# Minibinder mutations against an Alkaliphilus SUF assembly protein

A tyrosine stands out on the target's first helix, beside a leucine and a valine, with glutamates and aspartates nearby. This patch belongs to a SUF system NifU family Fe-S cluster assembly protein from Alkaliphilus, and the binder facing it has 78 residues and three helices.

Target sequence: MDLNQLYSQVILEHYENSTHRREMEGDHICERGYSPLCGDDITLQVKFNKNIIEDVAFKGKGCAISQASTSMLIDLIKGKNVEEVLKLIDEFLKMIKKEDGDYEILEDAQILQGVSDFPARIKCAVLAWHTLKNIIVKQYEMSK

Starting binder: MKISVKSLIKIFIRRIARLRERKISEKMLRRLSRYGEAVDEARRKNNDTMDERELRLFAELAEVIREARAEIKEAAKQ

The predicted pose of the binder on its target:
């Protein structure tokens, strides 16, 4: 028994039991994140209320890392304002790049630190985070 | 860089708190409560490592959390 088994259990729980894997009703912004190298195909559905991310859901397919990462992201950012969310995304990307940062603010997503040692899994881990950033940028352009 | 034991314990504390905010069964709440003292003790000790007993307890807790989240997911389908 070691800490890696605990990390794997948290990842597996997010992969199997995310309540965020659902179809969102009503008006929302939808963005597909696709990685041709690993075949992950995750679609984020985001509902904004002014500068607040009111609700997020995801659908599609992917490896355990991409789906768990998506679930951890949504747990972390749901209900927060877009400025705070962009800061959290930047912090996560720093963590994956092994750059210094304040990783405590990433909550469960801290568990993905070890992915940085496996280049093939990095793209899986960051897919949803880049996709959400793209949605936020798109929303800013539309709200002008 | 890797997660410290302190950070991992905080993750589990947060996961329990979030479950208590959800509508889980009384049976599941009782199962979770059995780990509260052990988690609090591990936090207070603030060691850099977990011994074999702590690893077993946290692995058991992780499984109970997984079952609790599965219960919530199943209820959401109804």

All structures and outcomes here are computed predictions, not measurements. Each mutant is compared with the template, the best design so far. Mutations are always in the binder.

## Phe12Leu

Phe12, on binder helix 1, rests against target Val10. With leucine the modelled interface deteriorates. Leu12 makes no stable contact, probably because it lacks the ring's reach.

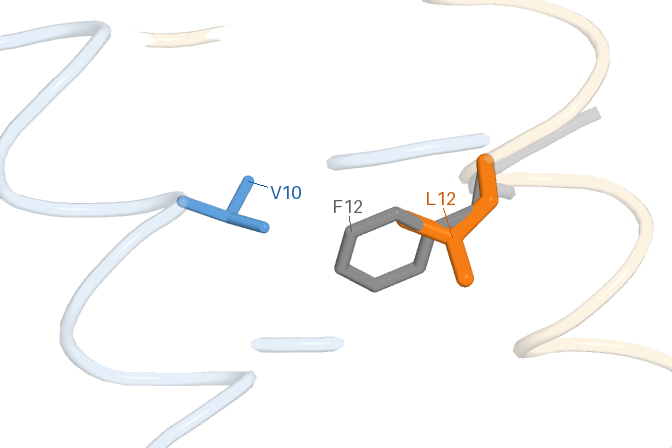
Phe12Leu near target Val10, with the old side chain gray, the new one orange and target residues blue. Throughout, dashed lines are the polar contacts of just the one model drawn; some don't hold up in repeat predictions, and the text doesn't count them.

## Arg14Ala + Leu55Ile

Arg14 on helix 1 lies against target Glu107, while Leu55 on helix 3 covers target Met1, Asp2 and Leu3. The modelled interface deteriorates. Ala14 loses its partner, and Ile55 keeps Met1 and Asp2 but misses Leu3. Either loss could be responsible.

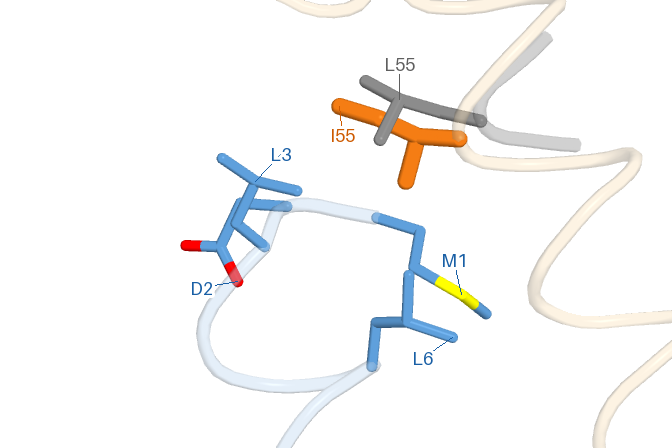
Leu55Ile beside target Met1, Asp2, Leu3 and Leu6.

## Leu8Gly + Lys10Glu + Arg22Lys

Leu8 on helix 1 sits against target Leu6 and Tyr7. Lys10 only grazes target Glu104, as loop residue Arg22 does target Thr19. Together these mutations make the modelled interface deteriorate. Gly8 scarcely reaches Tyr7, and the other two hold no contact. Lost hydrophobic packing is a plausible cause, though glycine also destabilizes helices and Glu10 faces an acid.

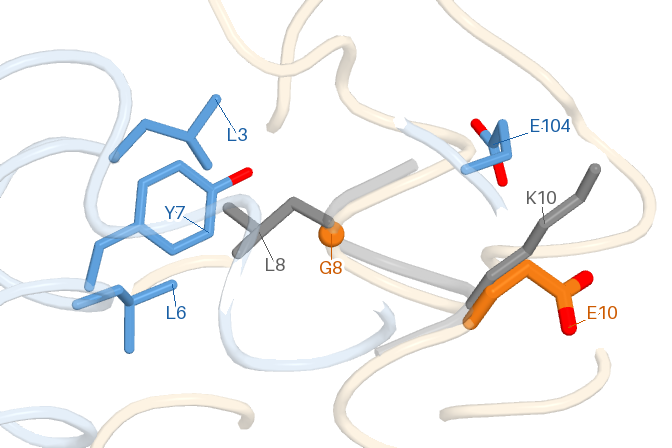
Leu8Gly and Lys10Glu with target Leu3, Leu6, Tyr7 and Glu104.

## Leu55Pro + Arg69Glu

On helix 3, Leu55 covers the target's first three residues and Arg69 forms salt bridges with target Glu13 and Asp75. The modelled interface deteriorates sharply, leaving no reliable pose. Proline may disrupt the helix, and glutamate would put negative charge beside two acids.

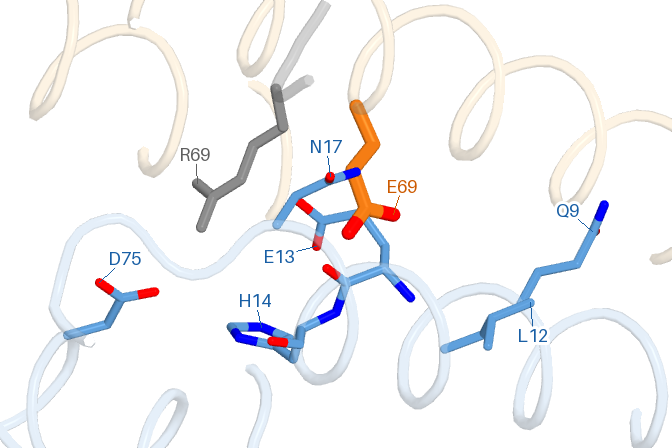
Arg69Glu laid onto the template's pose, near target Glu13 and Asp75.

## Lys2Asn + Asn46Leu

Lys2, in the binder's opening loop, brushes target Gln113, and Asn46 on helix 2 has no lasting contact. Here the modelled interface improves, and the mutant becomes the template.

Asn2 still only brushes Gln113, but Leu46 meets target Met1, a hydrophobic pairing that may explain the gain, although neither mutation is tested alone. The pose also shifts: binder Leu8 gains target Leu3 and binder Ile11 gains target Val10, while binder Arg18 loses its salt bridge to target Glu107.

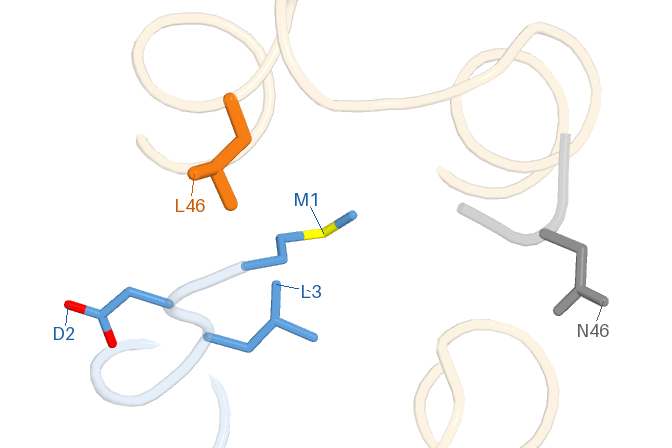
Asn46Leu near target Met1, Asp2 and Leu3, with the old binder laid onto the new pose.

## Ile3Val

Ile3, also in the opening loop, touches target Tyr7, Gln110 and Ile111. The modelled interface is essentially unchanged, so isoleucine stays. Val3 gives up Ile111 but keeps the other two and adds a backbone hydrogen bond to Tyr7, perhaps an even trade.

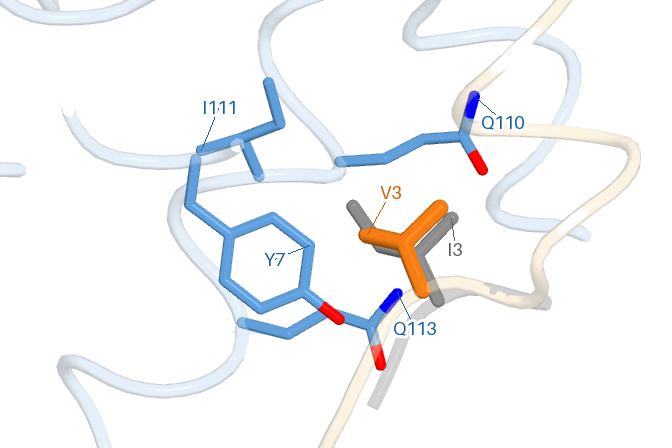
Ile3Val among target Tyr7, Gln110, Ile111 and Gln113.

## Leu8Tyr

Leu8 now nestles among target Leu3, Leu6 and Tyr7. Tyrosine makes the modelled interface deteriorate severely, and no dependable pose emerges. A rigid ring with a polar tip probably fits badly in a space that suits leucine.

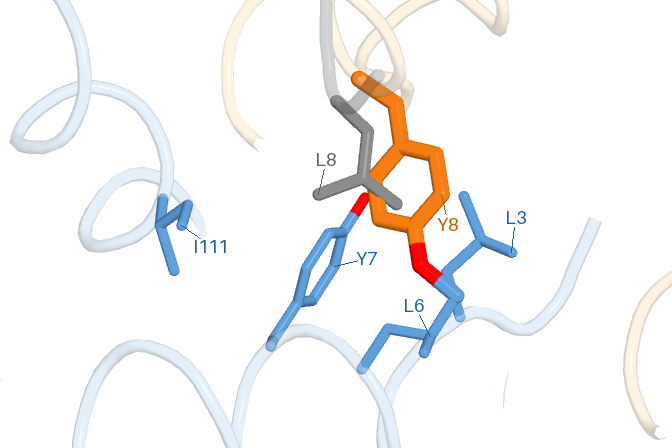
Leu8Tyr with target Leu3, Leu6, Tyr7 and Ile111.

## Arg15Lys + Arg18Lys

On helix 1, Arg15 bridges target Glu13, Asp75 and Asp108 and leans on target His14, while Arg18 also pairs with Asp75. Although charge is conserved, the modelled interface deteriorates greatly. Lys15 keeps the Glu13 and Asp108 bridges, but neither lysine holds Asp75. Arginine's longer reach and broad guanidinium group likely help it span these acids.

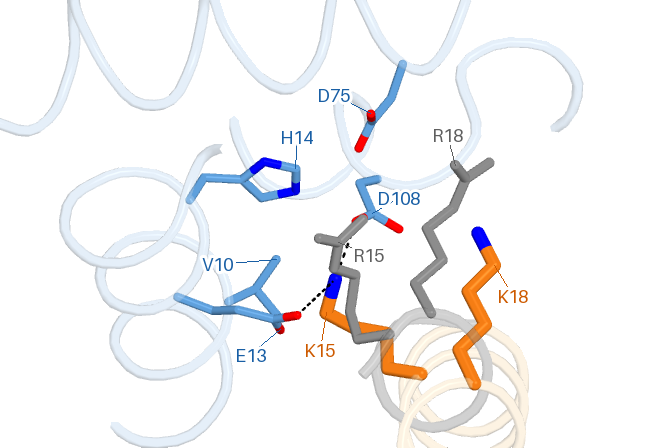
Arg15Lys and Arg18Lys facing target Glu13, Asp75 and Asp108.

## Leu19Gln + Leu46Lys

Leu19 on helix 1 lies along target Glu13, and Leu46 against target Met1. The modelled interface deteriorates so far that the binder has no trustworthy placement. Both mutations put polar groups where leucine was packing, and their effects cannot be separated.

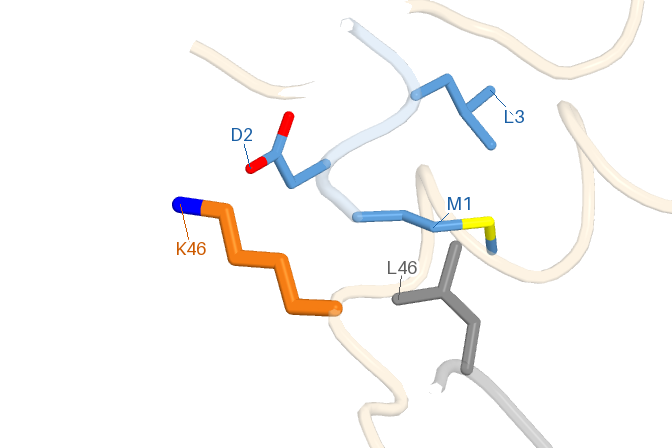
Leu46Lys laid onto the template's pose, near target Met1, Asp2 and Leu3.

## Leu46His

This mutant changes only Leu46, the partner of target Met1. The modelled interface holds level, and leucine is retained. His46 still covers Met1, and also touches target Asp2 and hydrogen-bonds to its backbone. The position evidently tolerates some polarity when that packing survives.

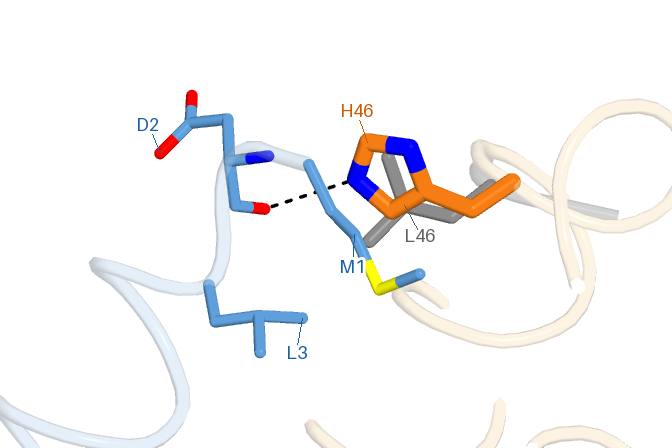
Leu46His beside target Met1, Asp2 and Leu3.

## Leu8Glu + Arg14Met + Ala38Val

Leu8 occupies its hydrophobic patch, Arg14 touches target Glu107 and bridges target Asp108, and Ala38 on helix 2 skims target Gln5, Leu6 and Gln9. A large deterioration of the modelled interface follows, with no credible pose. Burying a carboxylate at position 8 is a likely cost, as is removing Arg14's charge.

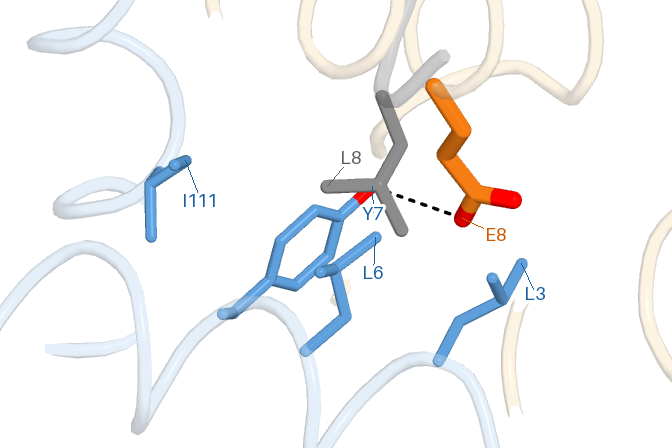
Leu8Glu among target Leu3, Leu6, Tyr7 and Ile111.

## Lys10Tyr + Arg14Lys + Ala38Leu

Lys10 pairs with target Glu104 and Arg14 with target Asp108, while Ala38 sits just off the target's first helix. The modelled interface stays about the same, and the template stands. Tyr10 and Lys14 hold no contacts, but Leu38 reaches target Gln5, Leu6 and Gln9, and binder Arg31 gains a bridge to target Glu13. Gains and losses may cancel.

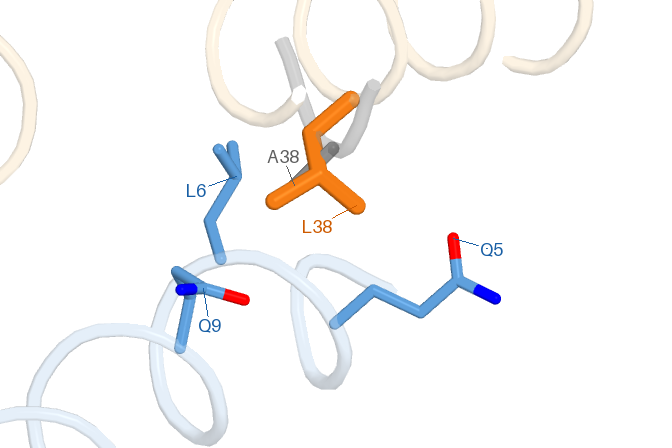
Ala38Leu against target Gln5, Leu6 and Gln9.

## Lys10Glu + Arg31Lys

Lys10 bridges target Glu104. Arg31, on helix 2, hydrogen-bonds to target Gln9, lies across target Leu12 and Glu13, and bridges target Glu16. The modelled interface deteriorates markedly. Glu10 has no partner and may repel Glu104, while Lys31 keeps only the packing on Glu13, suggesting that charge alone cannot reproduce arginine's network.

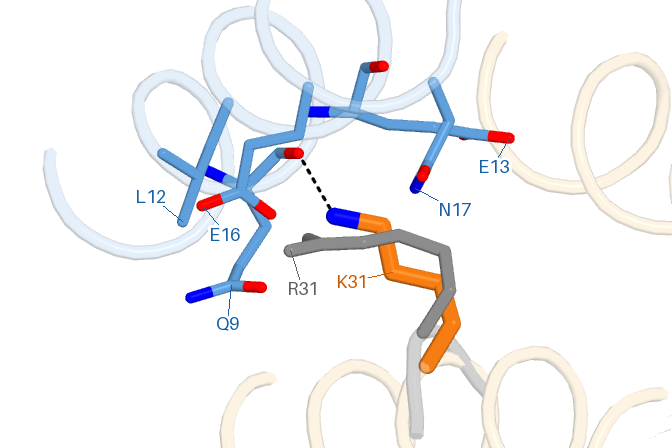
Arg31Lys with target Gln9, Leu12, Glu13, Glu16 and Asn17.

## Arg31Leu + Arg34Ser

Arg31 holds that same network, whereas Arg34, a turn along, only grazes target Gln9 and Glu16. This pair makes the modelled interface deteriorate. Leu31 touches only target Asn17, and Ser34's new hydrogen bond to Gln9 apparently cannot make up the difference.

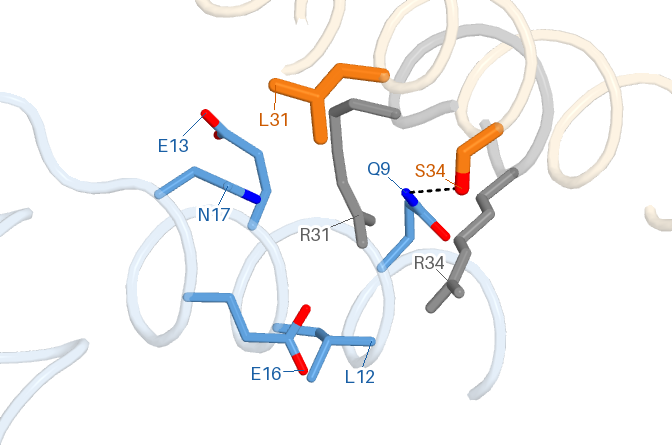
Arg31Leu and Arg34Ser near target Gln9, Glu13, Glu16 and Asn17.

## Ala42Val

Ala42 on helix 2 contacts target Leu6. With valine the modelled interface improves, and this mutant becomes the template. Val42 keeps the same partner, and its two extra methyl groups probably fill the space more snugly. Nearby, binder Glu41 gains contact with target Gln5.

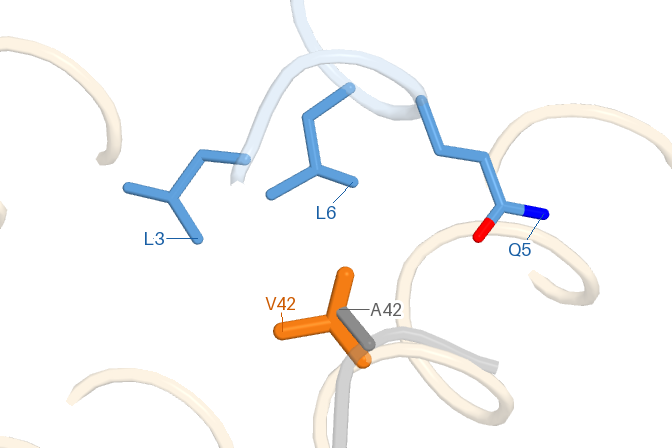
Ala42Val beside target Leu3, Gln5 and Leu6.

## Leu19Ile + Thr49Glu + Leu55Arg

Leu19 lies along target Glu13, Thr49 on helix 2 just reaches target Met1, and Leu55 no longer has a stable contact. The modelled interface improves, and all three mutations are carried forward. Ile19 keeps Glu13, and Arg55 stays clear of the target. Glu49 rests on Met1 and hydrogen-bonds to its backbone, making it the likeliest contributor, though it is not tested alone.

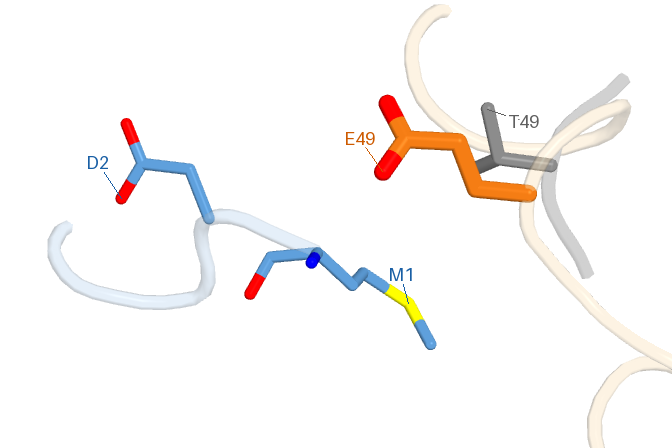
Thr49Glu near target Met1 and Asp2.

## Ala38Leu

In this template Ala38 touches target Gln5. With leucine as the only change, the modelled interface deteriorates. Leu38 adds target Leu6 and Gln9, yet binder Arg31, Tyr35 and Glu41 lose target Leu12, Val10 and Gln5 respectively. The extra bulk may displace its neighbours, a cost perhaps masked or absent in the earlier triple mutant, which lacked Val42.

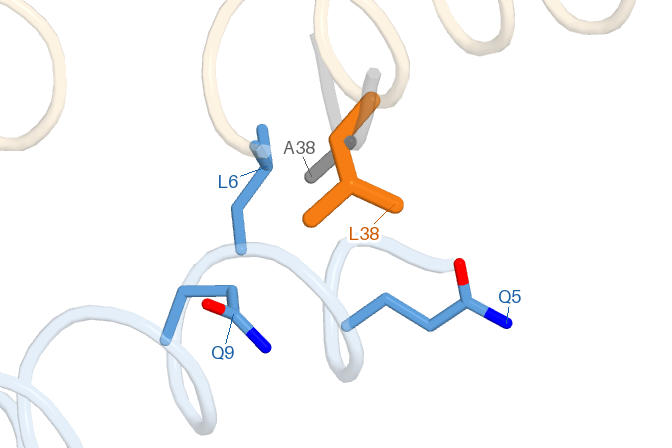
Ala38Leu with target Gln5, Leu6 and Gln9.

## Arg14Tyr

Arg14 now bridges both target Glu107 and Asp108. The modelled interface deteriorates steeply. Tyr14 holds neither acid, and binder Arg18 loses target Asp75. Since lysine was tolerated here alongside other mutations, the loss of positive charge probably matters, and the ring may also fit poorly.

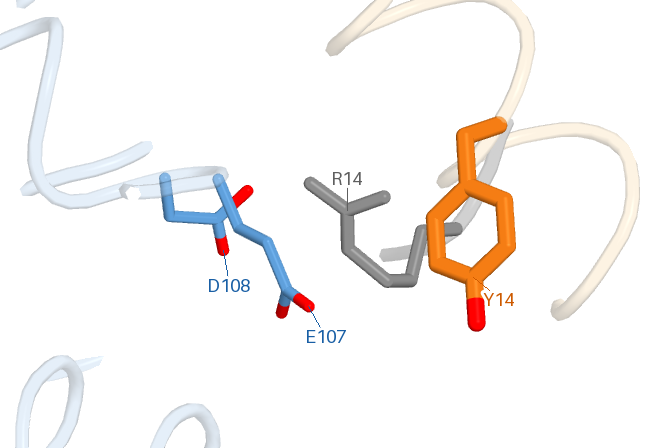
Arg14Tyr facing target Glu107 and Asp108.

## Ser7His

Ser7 on helix 1 hydrogen-bonds to target Glu104. Histidine makes the modelled interface deteriorate. His7 keeps the bond and adds packing on Glu104, while binder Met1 loses target Gln113. These contacts do not clearly explain the result.

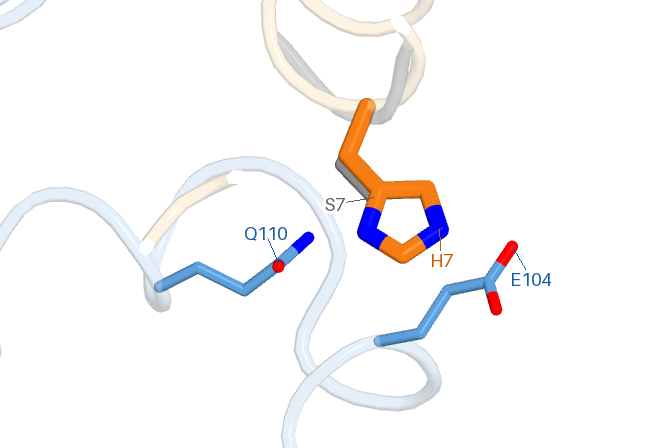
Ser7His near target Glu104 and Gln110.

## What the predictions favor

The best design carries Lys2Asn + Leu19Ile + Ala42Val + Asn46Leu + Thr49Glu + Leu55Arg. Its modelled interface is confidently placed and greatly improved over the start.

Final binder: MNISVKSLIKIFIRRIARIRERKISEKMLRRLSRYGEAVDEVRRKLNDEMDERERRLFAELAEVIREARAEIKEAAKQ

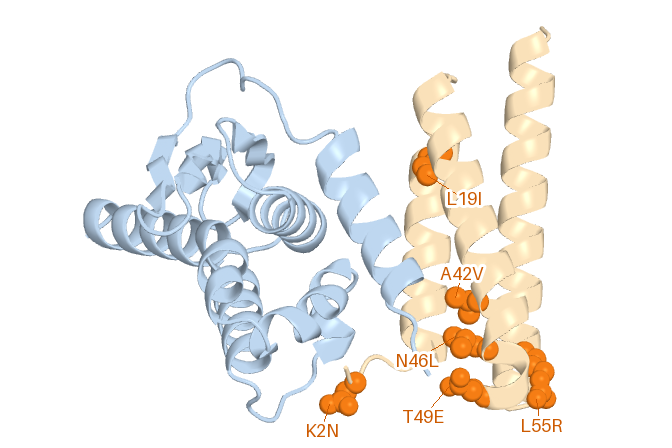
The final complex, with the target pale blue, the binder pale orange and side chains that differ from the start as orange spheres.

The predictions favor closely fitted hydrophobic side chains against target Leu3, Leu6, Tyr7 and Val10: leucine at binder position 8, phenylalanine at 12 and valine at 42, with Ile11 extending the patch to target Ile111. At target Met1 they favor leucine or histidine at 46, and the best design adds a backbone hydrogen bond from Glu49.

Around this core, the target's acids are best met by arginines: binder Arg14 for Glu107 and Asp108, Arg15 for Glu13, Asp75 and Asp108, Arg18 for Asp75, and Arg31 for Glu16 and its polar neighbours.

The models argue against tyrosine at 8, uncharged residues at 14 and extra bulk at 7 or 38. From combined mutations, they also caution against glycine or glutamate at 8, acids facing the target's acids, and assuming that lysine can stand in for an arginine with several partners.